# Editing a minibinder against a putative Se/S carrier protein-like domain

The target is a putative Se/S carrier protein-like domain-containing protein from Eubacteriales, and the sequence may be one domain of it.

Target sequence: MPYQETFDILSFRSRQHALHFAQILQDQGIPTQVMSTPKEVAVGCGLSLRFSPYMTGRILPLCRQYNTPVIGCYHVARMGANTIITRIPL

Starting minibinder, 77 residues: HSSGKRKVTIVLTFREEDNLSEEGIRRRFIALIRLQEALRANGYDATIIFLVEDERTARILKKLTPEYLRELEEAAQ

Structure prediction before any mutation:
Amino acid sequence: MPYQETFDILSFRSRQHALHFAQILQDQGIPTQVMSTPKEVAVGCGLSLRFSPYMTGRILPLCRQYNTPVIGCYHVARMGANTIITRIPL
Amino acid sequence: HSSGKRKVTIVLTFREEDNLSEEGIRRRFIALIRLQEALRANGYDATIIFLVEDERTARILKKLTPEYLRELEEAAQ
Repeated sequence: MPYQETFDILSFRSRQHALHFAQILQDQGIPTQVMSTPKEVAVGCGLSLRFSPYMTGRILPLCRQYNTPVIGCYHVARMGANTIITRIPL
Repeated sequence: HSSGKRKVTIVLTFREEDNLSEEGIRRRFIALIRLQEALRANGYDATIIFLVEDERTARILKKLTPEYLRELEEAAQ
């Protein structure tokens, strides 16, 4: 069975950092969605940016360029009731 | 509530330093799938999240998932 849904997330320690970086990405025309950080990934903050895996190669250099503090970047693949969350090296 | 099931989320972390063989990864995967099956047989809405730190482990798990989910569903019928 193929995976039903795949996406990447960039998780933030603070809401302010998440919303600020979301604005940077929006100004660059890069589509993202703000979402709650999955509890399995990190406790605290509660905000992550969700985006297409095709965009990760554009997003991570921007994150480094703006020196945005992040918890981590993850690839999420869902199949039925099960999920694989893979850490992507920053 | 008679219409609702209790939810259980099973989390297994594969750390990079675990340095598991493919067979080691398969054994952990199968153990969790069988636990999920047992919980469902006992009325739980059981889901699994694999937290994976390295790409090799992720590739192995992605290959295993569709094969075993179908087989375990058939065995549970």

## The site

The binder's second strand pairs with a target strand, with binder I48, F50 and V52 making backbone hydrogen bonds to target N82, T83, I85 and R87. The intervening binder side chains, I49 and L51, rest against target E40 and I85. The binder's second helix meets target M1, Y3, M79 and T86.

Nothing here is measured in a lab: the structures are predicted, and each effect is judged from a computed assessment of the interface. Each step is compared with the parent, the best design so far.

## Step 1: V11Y, D54S and L69V

In the binder, first-strand V11 grazes target E40, loop residue D54 grazes target T86, and second-helix L69 lies near target M79 and N82. Changing all three is predicted to diminish binding, so the starting design remains the parent. S54 still brushes T86, but Y11 and V69 hold no steady contact. Losing these peripheral contacts may matter, though the effects cannot be separated.

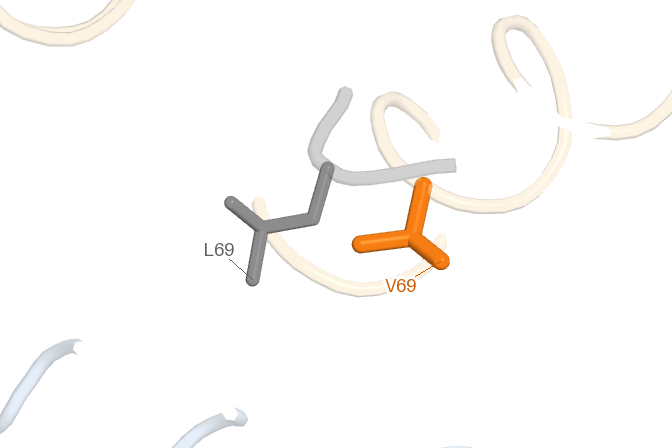
L69V, with the old binder laid onto the new pose; close-ups show the old side chain in gray, the new in orange and target residues in blue, though none is near enough here. Dashes in these pictures mark polar contacts in a single prediction; a bond that most other predictions lack is treated as absent in the text.

## Step 2: K62R

Binder K62, on the second helix, lies against target Y3. Arginine in its place is predicted to diminish binding and is not kept. R62 only skims target H75, I84 and T86. The charge is the same, so the likely cost in this parent is giving up Y3 without finding firm packing elsewhere.

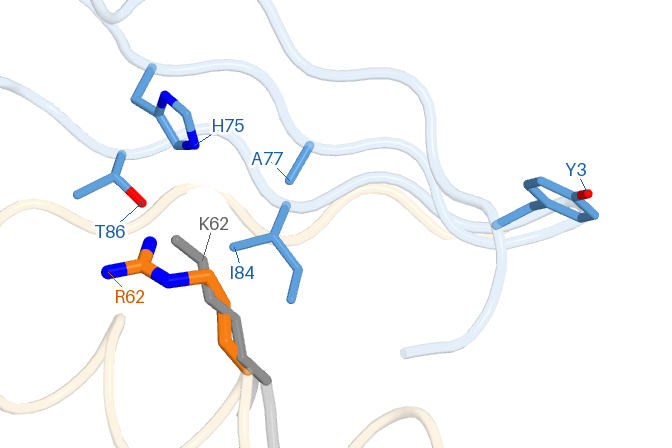
K62R with target Y3, H75, A77, I84 and T86.

## Step 3: E53K

Binder E53, in the loop after the second strand, lightly touches target R87. Reversing its charge is predicted to diminish binding sharply, and the parent stays. The variant cannot be placed reliably on the target. Repulsion between lysine and R87 is a plausible cause.

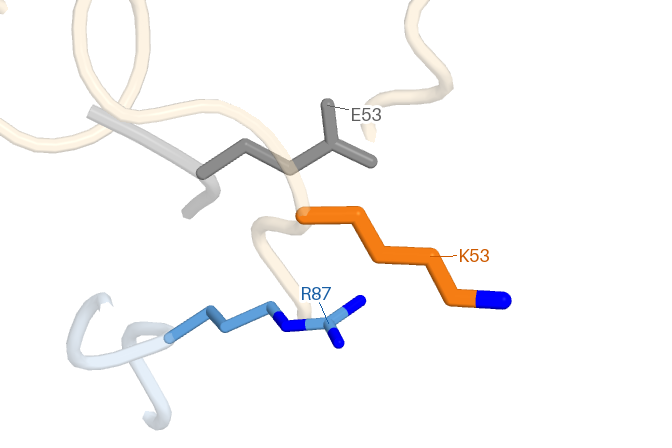
E53K beside target R87.

## Step 4: I48Q and V52E

Both positions belong to the binder's pairing strand. I48 makes backbone bonds to target N82 and T83, while V52 bonds to target I85 and R87 and rests on T86. Together the changes are predicted to diminish binding greatly and are dropped. No dependable complex emerges. Replacing two hydrophobic, β-branched residues with polar ones may weaken both the strand and its packing.

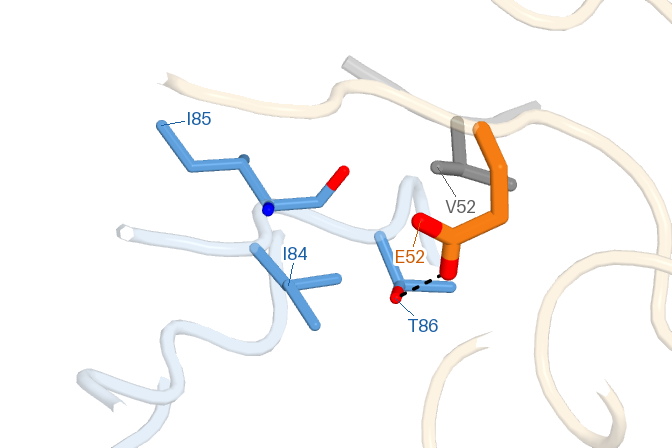
V52E with target I84, I85 and T86.

## Step 5: R40Q, I48L and D54N

Binder R40, on the first helix, grazes target A81, while I48 packs against target N82 and D54 brushes target T86. This set is predicted to diminish binding, leaving the parent in place. L48 makes backbone bonds to target A81 and T83 and still meets N82, and N54 stays near T86. However, Q40 has no lasting contact, and binder T47 loses its packing against A81. That end of the strand may sit less snugly.

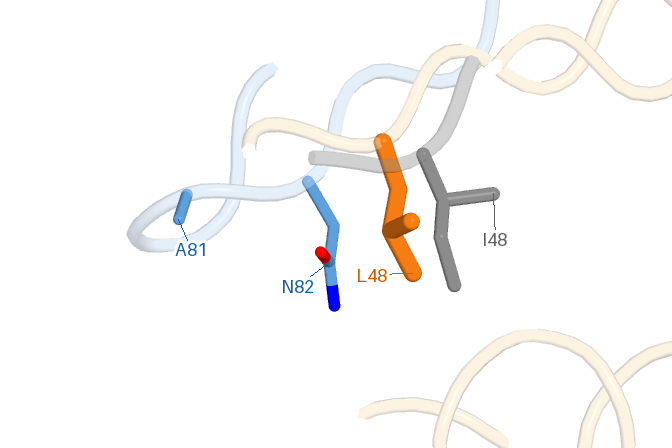
I48L with target A81 and N82.

## Step 6: Q36Y, E53Y and L61M

Binder Q36, on the first helix, hydrogen-bonds to target N82. E53 lies near target R87, and second-helix L61 just reaches target Y3 and I84. The combination is predicted to diminish binding severely and is discarded. Its placement is too uncertain to read contacts from. Loss of the glutamine's hydrogen bond or of the negative charge near R87 could contribute.

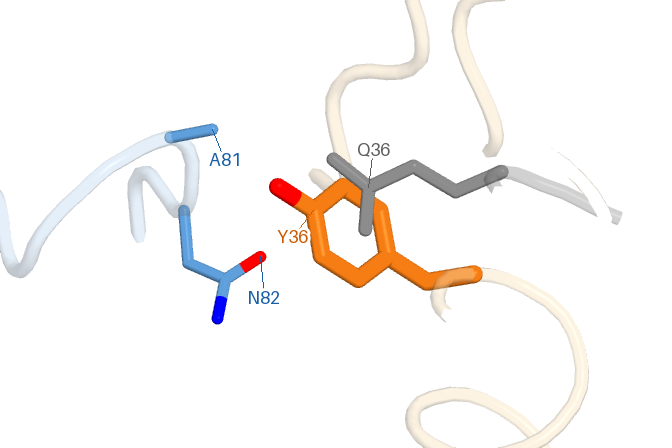
Q36Y with target A81 and N82.

## Step 7: F50I, T65V and L69V

Binder F50 pairs with target T83 and I85 and packs against I84. On the binder's second helix, T65 rests on target M79 and L69 grazes it. These changes are predicted to diminish binding strongly, so the parent is retained. No reliable binding arrangement is found. Isoleucine suits a strand but may leave the ring's space unfilled, and valines tend to destabilize a helix.

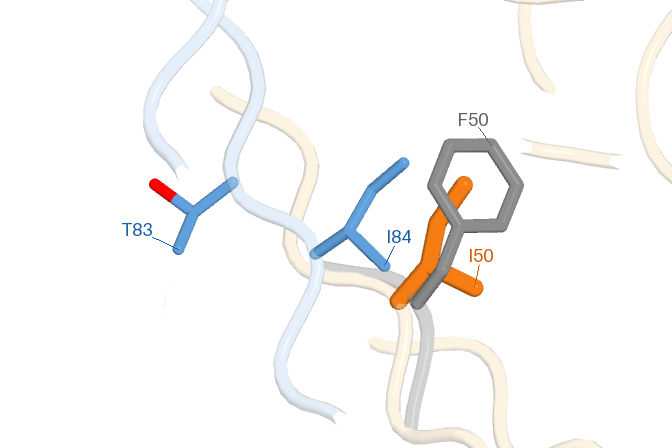
F50I with target T83 and I84.

## Step 8: I49N and K62A

Binder I49 lies against target E40 and I85, and K62 against target Y3. The pair of changes is predicted to diminish binding greatly and is not carried forward. N49 contacts and hydrogen-bonds to E40 but leaves I85, while A62 only brushes target I84. The new hydrogen bond apparently cannot repay the packing lost across the two positions.

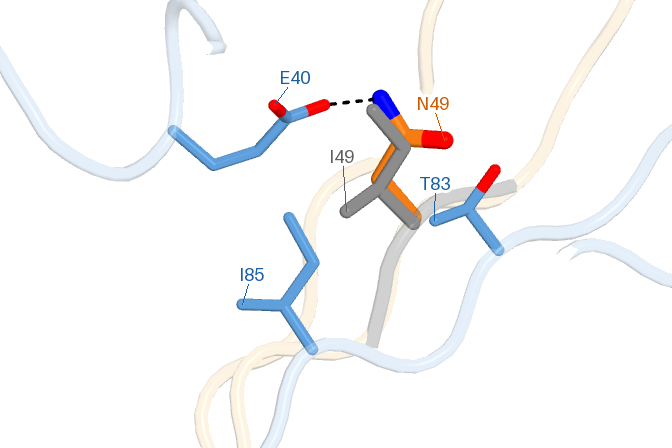
I49N with target E40, T83 and I85.

## Step 9: A46G

Binder A46, early in the second strand, makes only faint contact with target A81. Removing its methyl group is predicted to diminish binding sharply, so alanine stays. G46 has the same faint contact, which leaves the result unexplained by the interface. Glycine's flexibility may loosen the pairing strand.

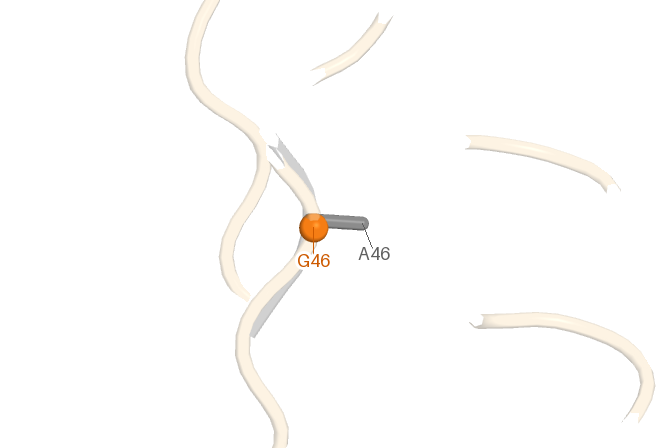
A46G, with no target residue close enough to be drawn.

## Step 10: F50L, L51W and R70I

Binder F50 rests on target I84 and L51 on target E40 and I85, while second-helix R70 skims target M1. Replacing them is predicted to diminish binding severely, and the parent stands. The complex cannot be modelled with confidence. A smaller side chain on one face of the strand and a much bulkier one on the other may spoil the fit.

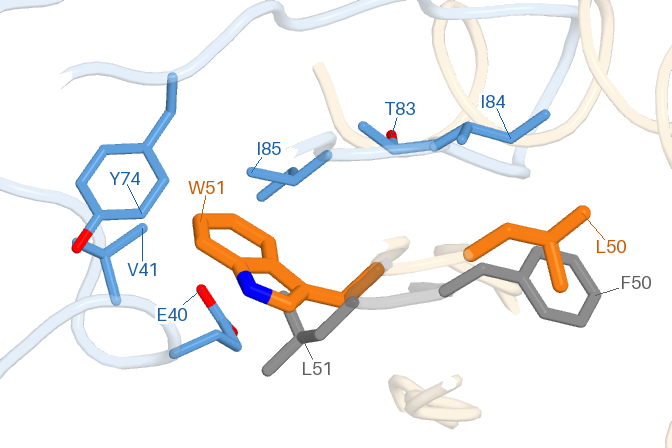
L51W and F50L, laid onto the earlier design's pose, with target E40, V41, Y74, T83, I84 and I85.

## Step 11: R40E and L51R

Binder R40 lies at the edge of target A81, and binder L51 packs against target E40 and I85. The two changes are predicted to diminish binding greatly and are set aside. No trustworthy pose results. Arginine could in principle pair with target E40, but a charge beside hydrophobic I85 may be costly, as may the charge reversal on the binder's helix.

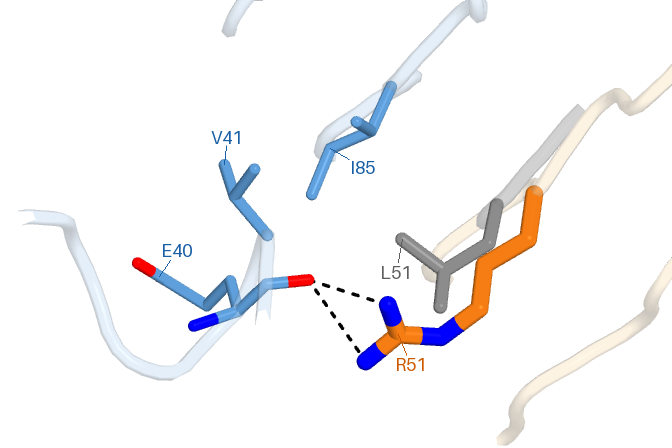
L51R with target E40, V41 and I85.

## Step 12: Q36L and I48Q

Binder Q36 and I48 both hydrogen-bond to target N82, with I48 also packing against it. Changing both is predicted to diminish binding strongly, and neither change is kept. The binder has no well-defined position on the target. Leucine's side chain cannot hydrogen-bond, and I48Q also features in the large loss of step 4, but neither change is tested alone.

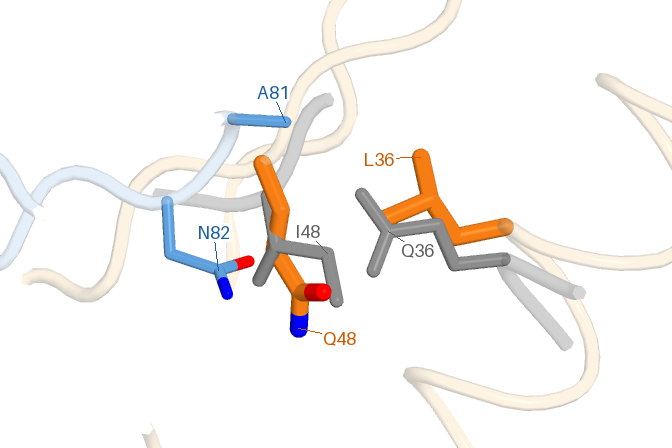
I48Q and Q36L with target A81 and N82.

## Step 13: T9S and L61F

Binder T9, on the first strand, grazes target E40, and L61 grazes target Y3 and I84. This variant is predicted to diminish binding, so the parent is unchanged. F61 does pack against I84, but S9 has no steady contact. Binder E16 also loses its salt bridge to target R87, L51 its packing on target E40, and A58 its packing on target T86. One local gain seems to come with a poorer fit elsewhere.

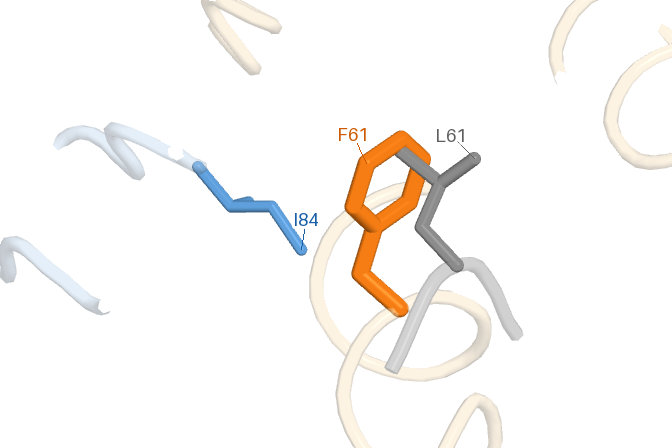
L61F beside target I84.

## Step 14: K62E

Binder K62, which rests on target Y3, becomes glutamate. The change is predicted to boost binding, and this design becomes the parent. E62 packs against target I84 instead. Since arginine and alanine only brush I84 in steps 2 and 8, the benefit may come from this closer packing more than from the charge.

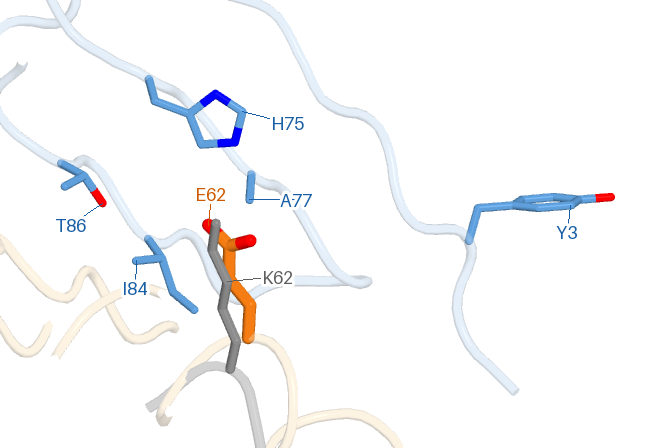
K62E with target Y3, H75, A77, I84 and T86.

## Step 15: V52A and P66A

Binder V52 pairs with target I85 and R87 and rests on T86. In this parent, second-helix P66 only skims target M1 and M79. The two alanines are predicted to boost binding and are carried forward with E62.

A52 keeps the backbone bonds but no longer packs against T86. Binder V11, L61 and L69 gain packing on target E40, I84 and G80 respectively, while L51 loses E40. A smaller strand residue and a helix freed of proline may let the binder settle differently, though neither change can be credited alone.

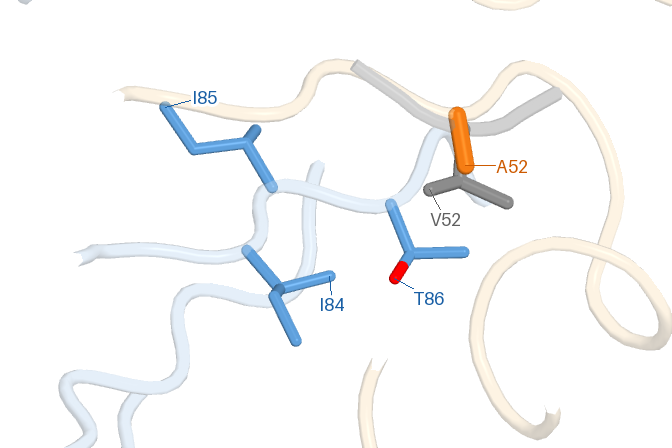
V52A with target I84, I85 and T86.

## Step 16: L51I, A58G and E62R

Binder L51 now rests on target I85. On the second helix, A58 meets target T86, and E62 meets target M79 and I84. The three changes are predicted to boost binding and are kept.

I51 packs against target E40, and G58 only grazes target I84 and T86. R62 stretches across target Y3, H75, A77, M79 and I84 and hydrogen-bonds to T86. Binder A52, E55 and T65 gain packing on target T86, P89 and I84 respectively. Compare step 2, where arginine at the same position is unfavorable. The smaller residues at 52 and 58 may now give it room, although positions 51 and 66 differ too.

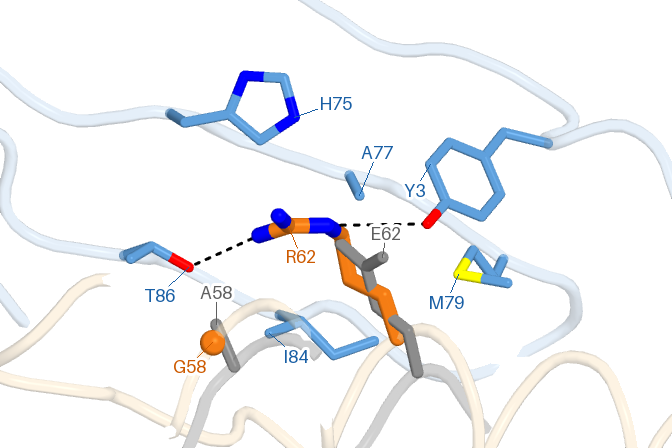
E62R and A58G with target Y3, H75, A77, M79, I84 and T86.

## The resulting design

The best design comes from step 16 and differs from the start by L51I, V52A, A58G, K62R and P66A. Together these are predicted to boost binding greatly, and the interface is modelled with confidence.

Final sequence: HSSGKRKVTIVLTFREEDNLSEEGIRRRFIALIRLQEALRANGYDATIIFIAEDERTGRILRKLTAEYLRELEEAAQ

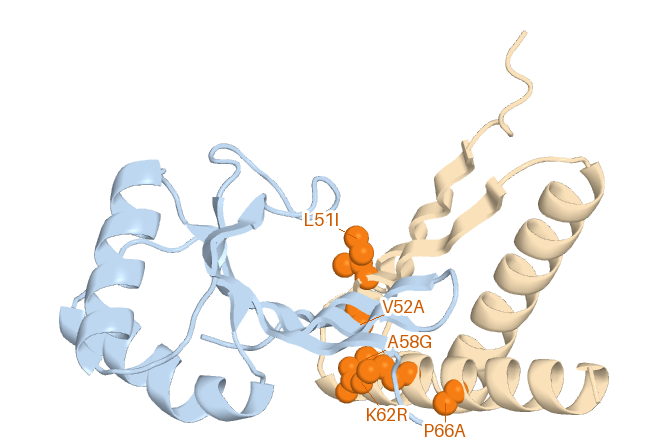
The whole final complex, with the target in pale blue, the binder in pale orange and side chains that differ from the start as orange spheres.

## What this target wants from a binder

The predictions favor a binder strand that pairs with the target from N82 to R87 through positions 48, 50 and 52. Its preferred side chains are hydrophobic: I48, I49, F50 and I51, followed by a small alanine at 52. Binder Q36 adds a hydrogen bond to target N82, and V11 adds packing against target E40.

They also favor a second helix that covers target M79 and I84 through L61, R62, T65 and L69. Position 62 appears to need a long side chain that can pack closely. Glutamate serves in the starting background, while arginine is favored only alongside I51, A52, G58 and A66.

The predictions argue most directly against glycine at binder position 46 and lysine at 53, each tested alone. From combined changes, and so with less certainty, they also disfavor polar or charged side chains at 48, 49, 51 and 52, bulky aromatics at 51 and 61, and replacing Q36 or F50.